The target is RelE, an addiction module toxin from the Parcubacteria group. Its binding site combines strand residues with two helical stretches and the end of the chain.

Target sequence: MSIKNFEIRFFDEALDFIYQLSEADKAKILAHIKTMETDFDTVYTKLLKSPIRELVVKKYRLLFFIKKNTIYFVRGFIKKSQKTPIQEIHKAEDIYKMMQ

Starting nanobody: QVQLQESGGGLVAAGGSLRLSCAASGNTFSKRSMGWYRQAPGKERELVASIDSFGDTMYADSVKGRFTISRDNAKNTVYLAMASLKPEDTAVYYCAASKRLVGGFWSGVLGRFGYWGQGTQVTVSS

In silico complex, binder last:
């Protein structure tokens, strides 16, 4: 039995995306994110292009990266196709580079 | 709601150093992300550096390794230490504060600053 402890941080664009959703969908997304703090491996995420990862909840996608013990959510969008838009990945990469 | 006052600008020779300060009014400073932007003649305003309430920092590529942002919550002040200055760093530097208060969540600073100082001129001579 292992518990991982991650800090969670949001960029404004990601937080705004979450908070404009219905109360039910917002609650579901935040519950998944809460689980990532202690049980990261149980939450469905995908590695898109190192270091950019994607949290998958219903039709919603939240791009994040991990730096030290902190998960940074940088973008949020509604899935419209099978592939994550390259522009979203590039925006997340630009943010990651600035944090160095 | 938040008033920002920059100081420390001036004329400095290339290779020199300068430290900008920005004092913020009010009792919400510790909960805000703070940033420094600059605007050179004929160019768009660009982010130079930002620091959130948790101490996480961001830097433009053009200043990495030369500039350091820091904050002192007891003094309601954010600083920009500038070293190895180049003529290309010549600009009006603006202090900025986030609109969103961060109460346990870090708010992003790109495109989200809503309070601005009047600016302080930095001129780097060759």
């Amino acid at each position: 039995m292992s518990i991982k402890n991650f800090e969670i941080r949001f960029f404004d664009e990601a937080l705004d995306f979450i908070y404009q959703l219905s109360e039910a969908d917002k609650a579901k997304i935040l519950a998944h994110i809460k689980t990532m703090e202690t049980d990261f491996d149980t939450v469905y995420t995908k590695l898109l292009k190192s270091p950019i990862r994607e949290l998958v909840v219903k039709k919603y996608r939240l791009l994040f990266f991990i730096k030290k013990n902190t998960i940074y959510f940088v973008r949020g969008f509604i899935k419209k196709s099978q592939k994550t838009p390259i522009q979203e990945i590039h925006k997340a990469e630009d943010i990651y580079k600035m944090m160095q | 709601q938040v008033q920002l006052q920059e100081s420390g600008g001036g004329l400095v020779a290339a290779g020199g150093s300068l430290r900008l300060s920005c004092a913020a009014s009010g009792n919400t400073f510790s909960k805000r992300s703070m940033g420094w932007y600059r605007q050179a003649p004929g160019k768009e305003r660009e982010l130079v550096a930002s620091i959130d309430s948790f101490g996480d920092t961001m830097y433009a590529d053009s200043v990495k390794g030369r500039f350091t942002i820091s904050r002192d919550n007891a003094k309601n002040t954010v600083y920009l230490a500038m070293a190895s200055l180049k003529p290309e760093d010549t600009a009006v530097y603006y202090c900025a504060a986030s609109k969103r208060l961060v109460g346990g969540f870090w708010s992003g600073v790109l495109g989200r600053f809503g309070y601005w100082g009047q600016g302080t001129q930095v001129t780097v001579s060759s």

Numbering is sequential along each chain, with no antibody scheme. At the start, the binder's CDR2 loop meets target R9, F11, Y72, I95, M98 and M99, while CDR3 meets target F10, D12, L15 and D16. Every structure and every effect on binding here is a computational prediction, not a measurement. Each variant is made from, and compared with, the incumbent, the best design so far.

## Variant 1

Problem: How does D52T/V102T/G103I/W106Y fare against the starting design?

Solution: It is predicted to fare better and becomes the incumbent. Binder W106 only grazes target R9, F10 and F11, whereas the smaller Y106 rests against target I8. The other three positions make no lasting contact before or after, and no single mutation can take the credit.

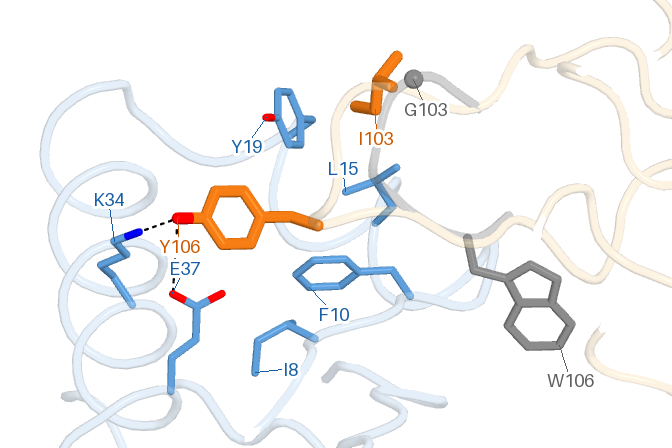
W106Y and G103I near target I8, F10 and L15, with the old binder laid onto the new pose, old side chains gray, new ones orange and target residues blue. Dashes in these pictures mark polar contacts in a single prediction; the discussion ignores those that don't recur across predictions.

## Variant 2

Problem: Would F54I/Y106S hurt how this binder sticks to the target?

Solution: Yes, it is predicted to hurt. Binder position 54 still lies against target R9, but S106 gives up target I8 and only brushes R9 and F10. Losing either aromatic ring may leave less surface buried.

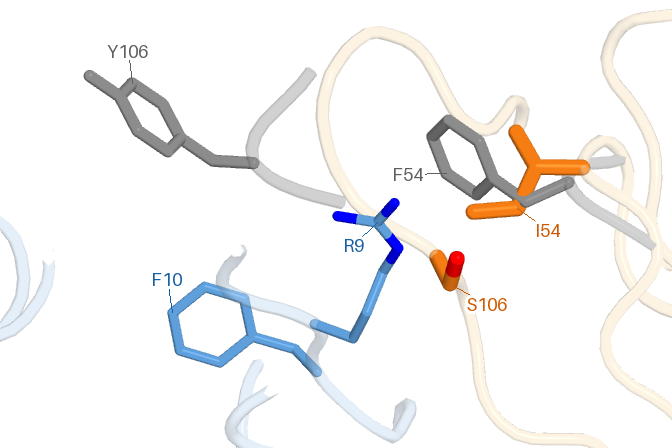
Y106S and F54I beside target R9 and F10, with the old binder laid onto the new pose.

## Variant 3

Problem: Is F54L/R100F/I103F/L110F a gain-of-affinity change?

Solution: No, predicted affinity falls sharply, and the binder cannot be placed reliably. In the incumbent, R100 forms salt bridges with target D12 and D16, which phenylalanine cannot do. Binder L110, which touches target F11 and bonds to the D12 backbone, also changes, so the cause is uncertain.

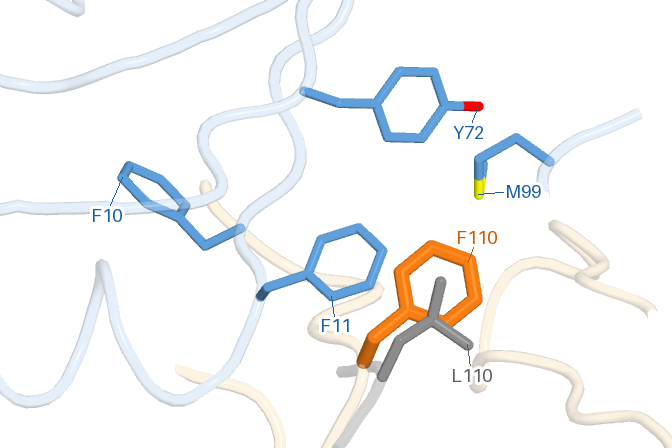
L110F with target F10, F11, Y72 and M99.

## Variant 4

Problem: True or false: D56L/R112Y makes the nanobody a weaker binder.

Solution: True, it is predicted to be much weaker, with no dependable binding position. In the incumbent, D56 pairs with target R9 and hydrogen-bonds to Y72, while binder R112 pairs with target D16. Removing two complementary charges together plausibly loosens both loops.

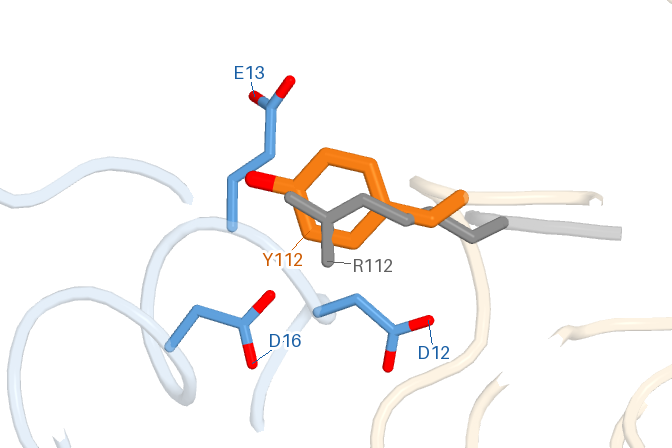
R112Y with target D12, E13 and D16.

## Variant 5

Problem: Is D56M/T57S/R100Y/G108Y likely to be harmful to binding?

Solution: Yes, it is expected to be very harmful, and no trustworthy complex emerges. Binder D56 and R100 lose the charges that match target R9, D12 and D16. A bulky ring replacing binder G108, close to target F10 and F11, may add crowding.

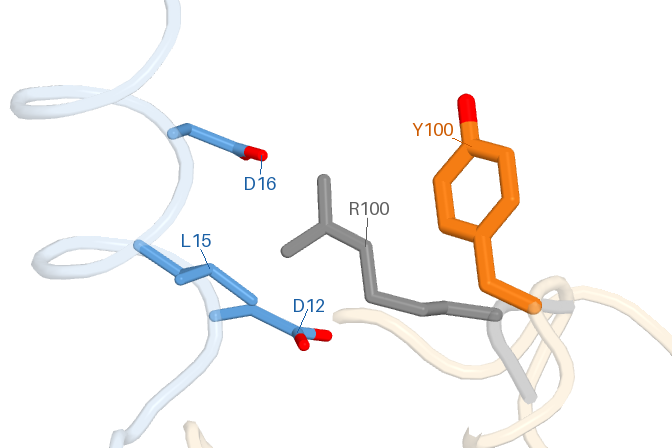
R100Y near target D12, L15 and D16, with the variant laid onto the earlier design's pose.

## Variant 6

Problem: Would D56E/S107T/G111A/R112T be a gain or a loss for binding?

Solution: A large predicted loss. Binder E56 keeps the bonds to target R9 and Y72, T107 adds a backbone bond to target F10, and position 111 still skims target D12. Binder T112 loses the salt bridge to target D16 and the packing against D12, but with four mutations the contacts do not settle the cause.

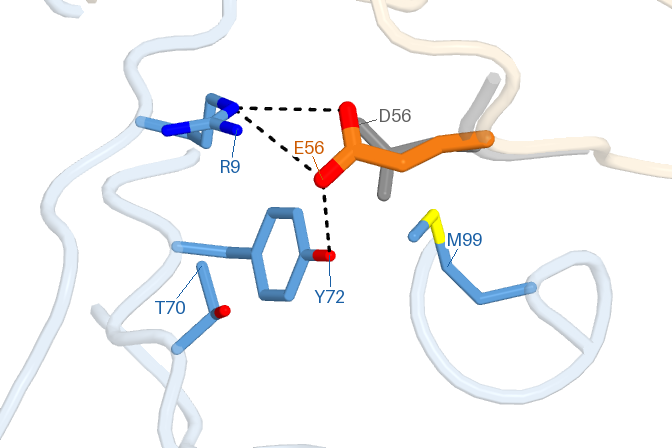
D56E with target R9, Y72 and M99.

## Variant 7

Problem: How does F54L/F105E/L110Y/R112Y compare with the incumbent?

Solution: It fares far worse in the prediction, and its placement is too uncertain to show new contacts. The binder loses a positive charge beside target D16 and gains a negative one in the same loop, which may suit this acidic patch poorly. Tyrosine is also bulkier than binder L110, which lies against target F11.

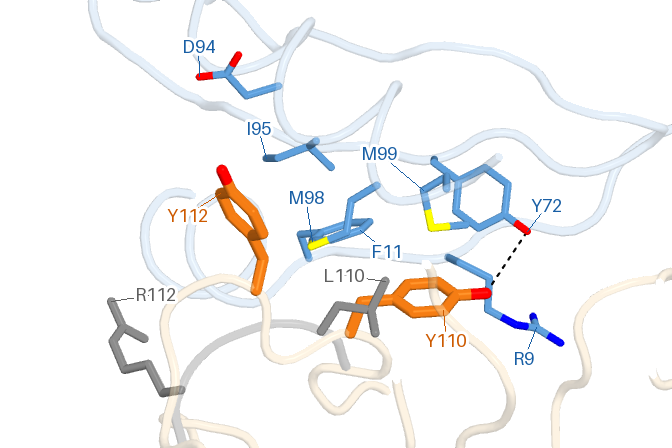
L110Y and R112Y with target F11, Y72, I95 and M98.

## Variant 8

Problem: Would F105N/R112T hurt the binder's hold on the target?

Solution: No, little effect is predicted, and the incumbent stays. Binder N105 gains a backbone hydrogen bond with target F10, where F105 merely grazes I8. Binder T112 still bonds to target D12 but loses the D16 salt bridge, and binder R100 leaves target L15. That bridge seems either dispensable or offset by the new bond.

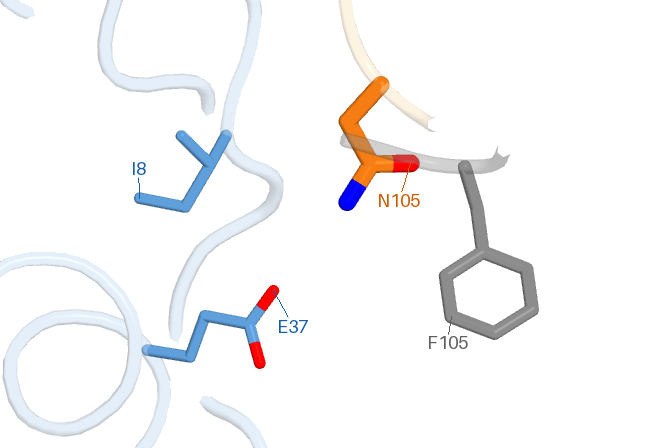
F105N with target I8 and E37.

## Variant 9

Problem: Does I103G/Y106W bring a gain in affinity?

Solution: No, computed affinity is about unchanged, so the incumbent keeps I103 and Y106. Position 103 has no stable contact either way, and W106 trades target I8 for F10 and L30. Both mutations restore starting residues, suggesting that this pair is not essential to the gain in variant 1.

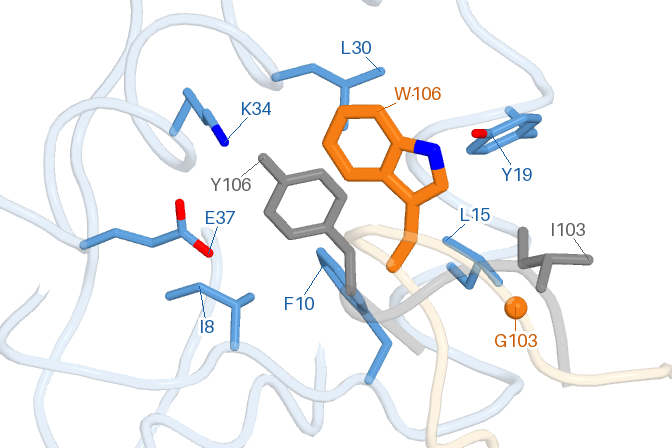
Y106W and I103G with target I8, F10, L15 and L30.

## Variant 10

Problem: True or false: T52S/F54Y weakens binding.

Solution: False, predicted binding is stronger, and both mutations carry forward. Binder position 52 still has no regular partner, and Y54 lies against target R9 as F54 does. Tyrosine keeps a flat ring suited to arginine and adds a polar hydroxyl, but the contacts do not explain the gain.

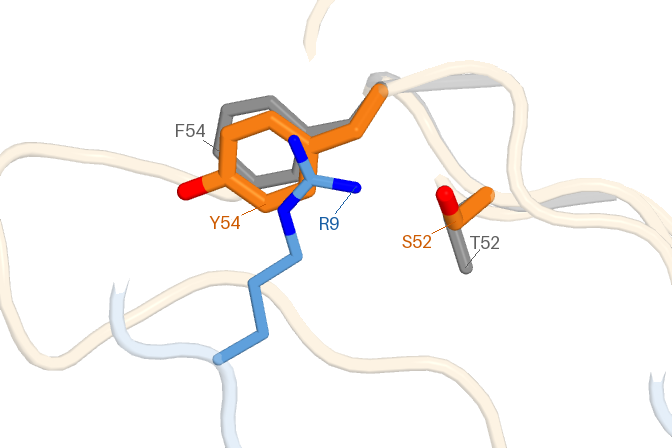
F54Y and T52S with target R9.

## Variant 11

Problem: Is F105I/Y106T likely to harm binding?

Solution: No, a large benefit is predicted, and this becomes the incumbent. Beforehand, binder F105 touches target I8, I33 and E37, and binder Y106 touches target F10 and L30. Now the pose shifts: I105 nestles among target R9, F10, F11 and Y72 and pairs its backbone with F10 and D12, while T106 hydrogen-bonds to target D12.

Binder I103, S107 and V109 gain contacts with target L15, F11 and I95, respectively. In exchange, binder R100 leaves target L15, L110 leaves F11, and R112 loses its bridge to D16. The two smaller side chains may together let CDR3 settle along the target backbone.

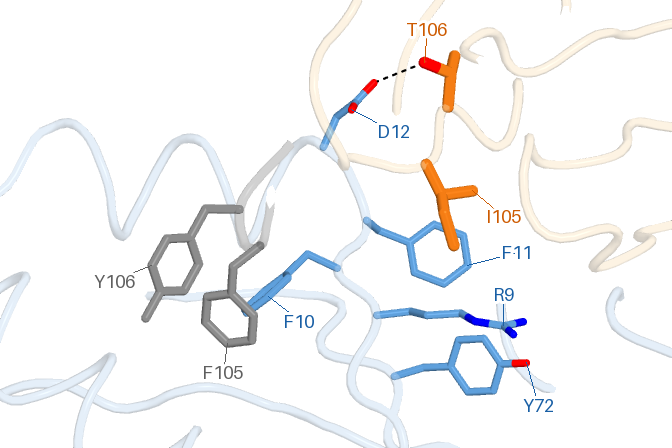
F105I and Y106T with target R9, F10, F11, D12 and Y72, the old binder laid onto the new pose.

## Variant 12

Problem: Would M58V/T102N be a gain or a loss?

Solution: A large loss is predicted. Binder M58 spans target F11, M98 and M99, but the shorter valine misses F11, and N102 loses a faint touch on target D12 and L15. Binder I105 and T106 both lose their bonds to target D12, although R112 regains its bridge to target D16. Methionine's reach may help hold this arrangement together.

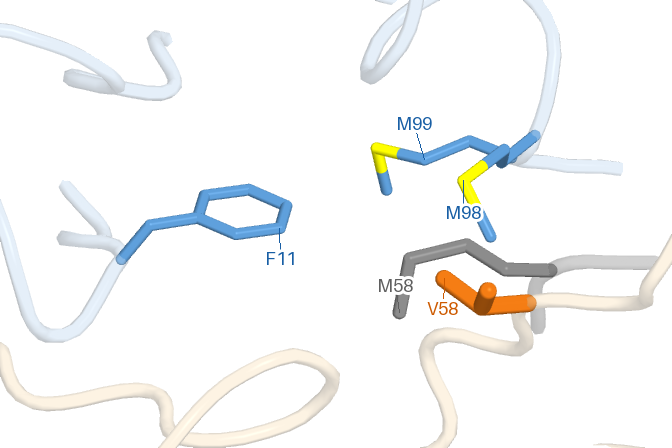
M58V with target F11, M98 and M99.

## Variant 13

Problem: How does Y59M/I105L fare against the incumbent?

Solution: It is predicted to fare worse. Binder M59 keeps the backbone bond to target M98 and the contact with Q100. Binder L105 keeps both backbone bonds but no longer rests on target R9. Isoleucine's branching may fit better, though losing the ring at 59 could also matter.

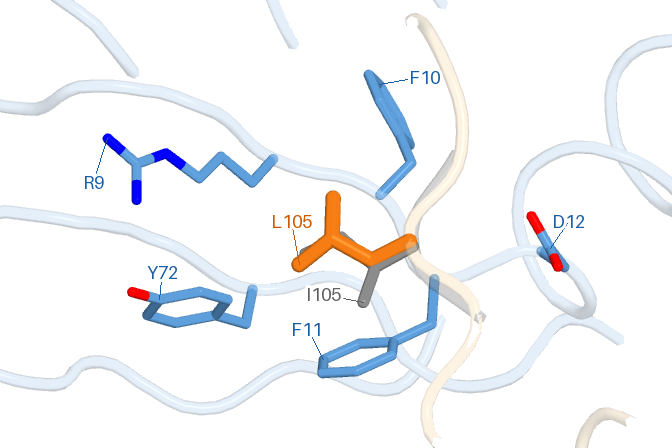
I105L with target R9, F10, F11, D12 and Y72.

## Variant 14

Problem: Would I103V/G111N hurt how the binder sticks?

Solution: Yes, it is expected to hurt. The shorter V103 hardly reaches target L15, and N111 loses glycine's backbone bond to target E13. Neighbouring binder L110 also comes away from target E13 and K91. The loop may need isoleucine's length, glycine's flexibility or both.

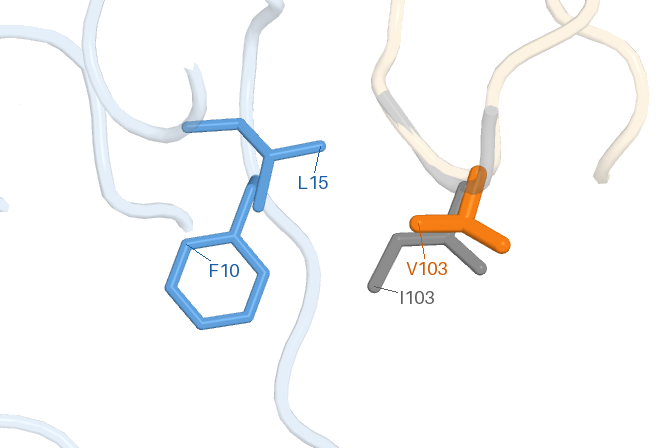
I103V with target F10 and L15.

## Variant 15

Problem: Is Y54E/I105F a gain-of-affinity change?

Solution: No, it greatly reduces modelled affinity. Binder E54 still touches target R9, but the pose shifts, and F105 lies against target F10 and K34 without isoleucine's backbone bonds. Binder T106 also loses its bond to target D12. A ring at 105 may be too bulky for the place isoleucine occupies.

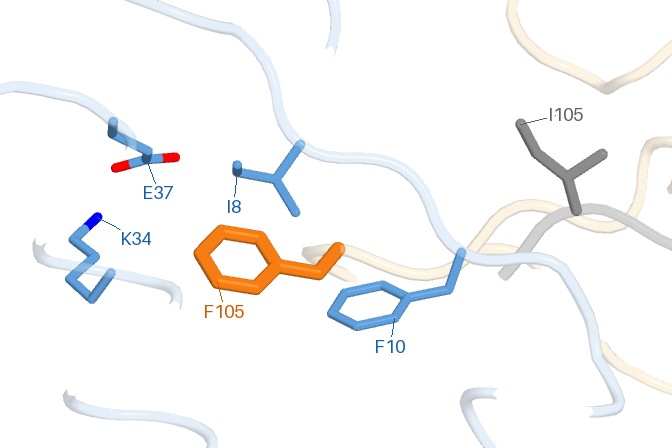
I105F with target I8, F10, K34 and E37, the old binder laid onto the new pose.

## Variant 16

Problem: True or false: Y54T/S107L makes this a weaker binder.

Solution: True, it is predicted to be far weaker. Binder T54 adds a hydrogen bond to target R9, and L107 reaches target I95 as well as F11. Yet binder D56, I103 and I105 lose their packing against target M99, L15 and R9, respectively. The local gains seem to come at the expense of the wider fit.

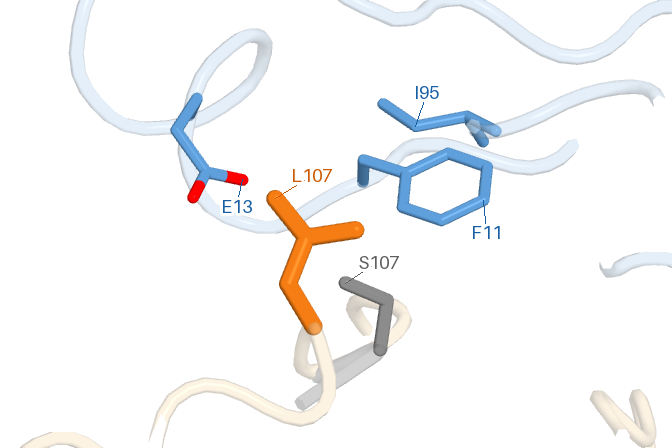
S107L with target F11, E13 and I95.

## Variant 17

Problem: Is T57E/Y59F/I105V/L110T likely to be harmful?

Solution: Yes, harm is predicted. Binder positions 57 and 59 keep their backbone pairing with target Q100 and M98. However, V105 has no lasting contact, and T110 loses leucine's packing against target E13, K91 and I95. Trimming these hydrophobic side chains probably loosens CDR3.

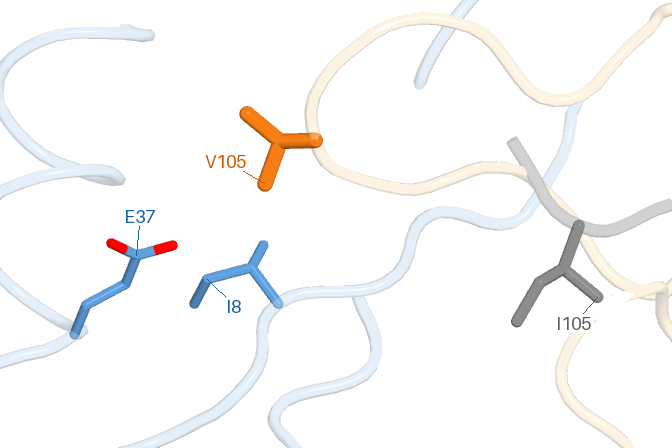
I105V with target I8 and E37, the old binder laid onto the new pose.

## Variant 18

Problem: Would Y54D/T106F be a gain or a loss for binding?

Solution: A large computed loss, even though binder D54 gains a salt bridge with target R9. Binder F106 exchanges the hydrogen bond to target D12 for contact with F10 and L30. The pose shifts, and binder I103 and I105 leave target L15 and R9. The ring may draw CDR3 toward a less favorable arrangement.

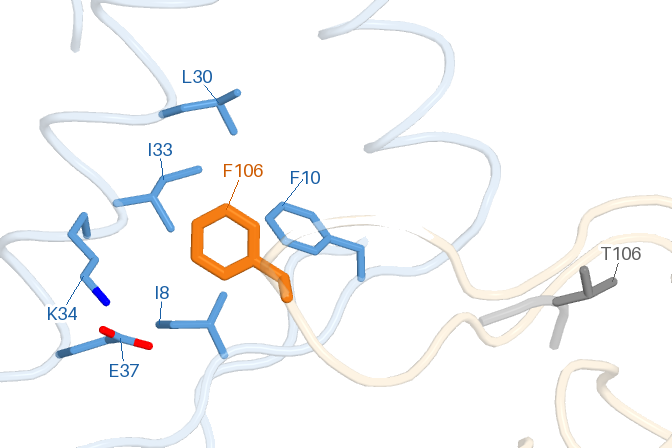
T106F with target F10, L30 and nearby residues, the old binder laid onto the new pose.

## What the target wants

The best design is variant 11, predicted to bind far better than the start. It carries D52S/F54Y/V102T/G103I/F105I/W106T, and its interface is modelled with confidence.

Final sequence: QVQLQESGGGLVAAGGSLRLSCAASGNTFSKRSMGWYRQAPGKERELVASISSYGDTMYADSVKGRFTISRDNAKNTVYLAMASLKPEDTAVYYCAASKRLTIGITSGVLGRFGYWGQGTQVTVSS

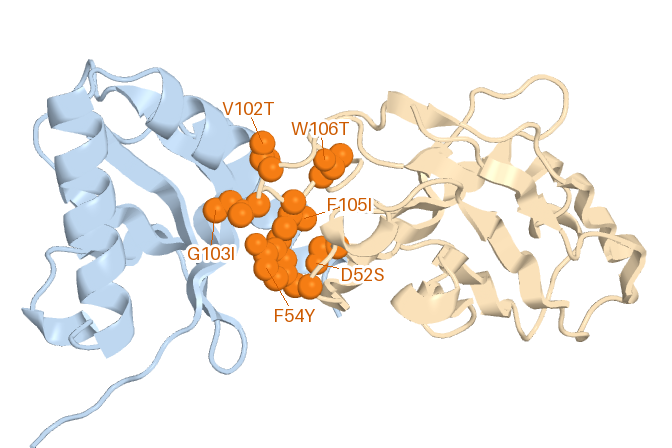
The final complex, with the target pale blue, the binder pale orange and side chains that differ from the start as orange spheres.

The predictions favor a CDR3 that pairs its backbone with target F10 and D12, with isoleucine at binder 105 and a small polar threonine at 106. Around them, binder I103 covers target L15, a small S107 meets target F11, V109 and L110 cover target I95, and G111 bonds to target E13.

In CDR2, they favor an aromatic residue at 54 against target R9, a long hydrophobic M58 across target F11, M98 and M99, and backbone pairing from 57 and 59 to the target's end. The favored salt bridges join binder D56 to target R9 and binder R100 to target D16, while the best design does without one from R112.

The predictions disfavor removing the charges at 56 and 100, shortening 58, 103 or 110, or putting rings back at 105 or 106 once the loop has settled. Because every variant combines mutations, these preferences are inferences. Across them, an added local contact often fails to make up for disturbing the rest of the loop.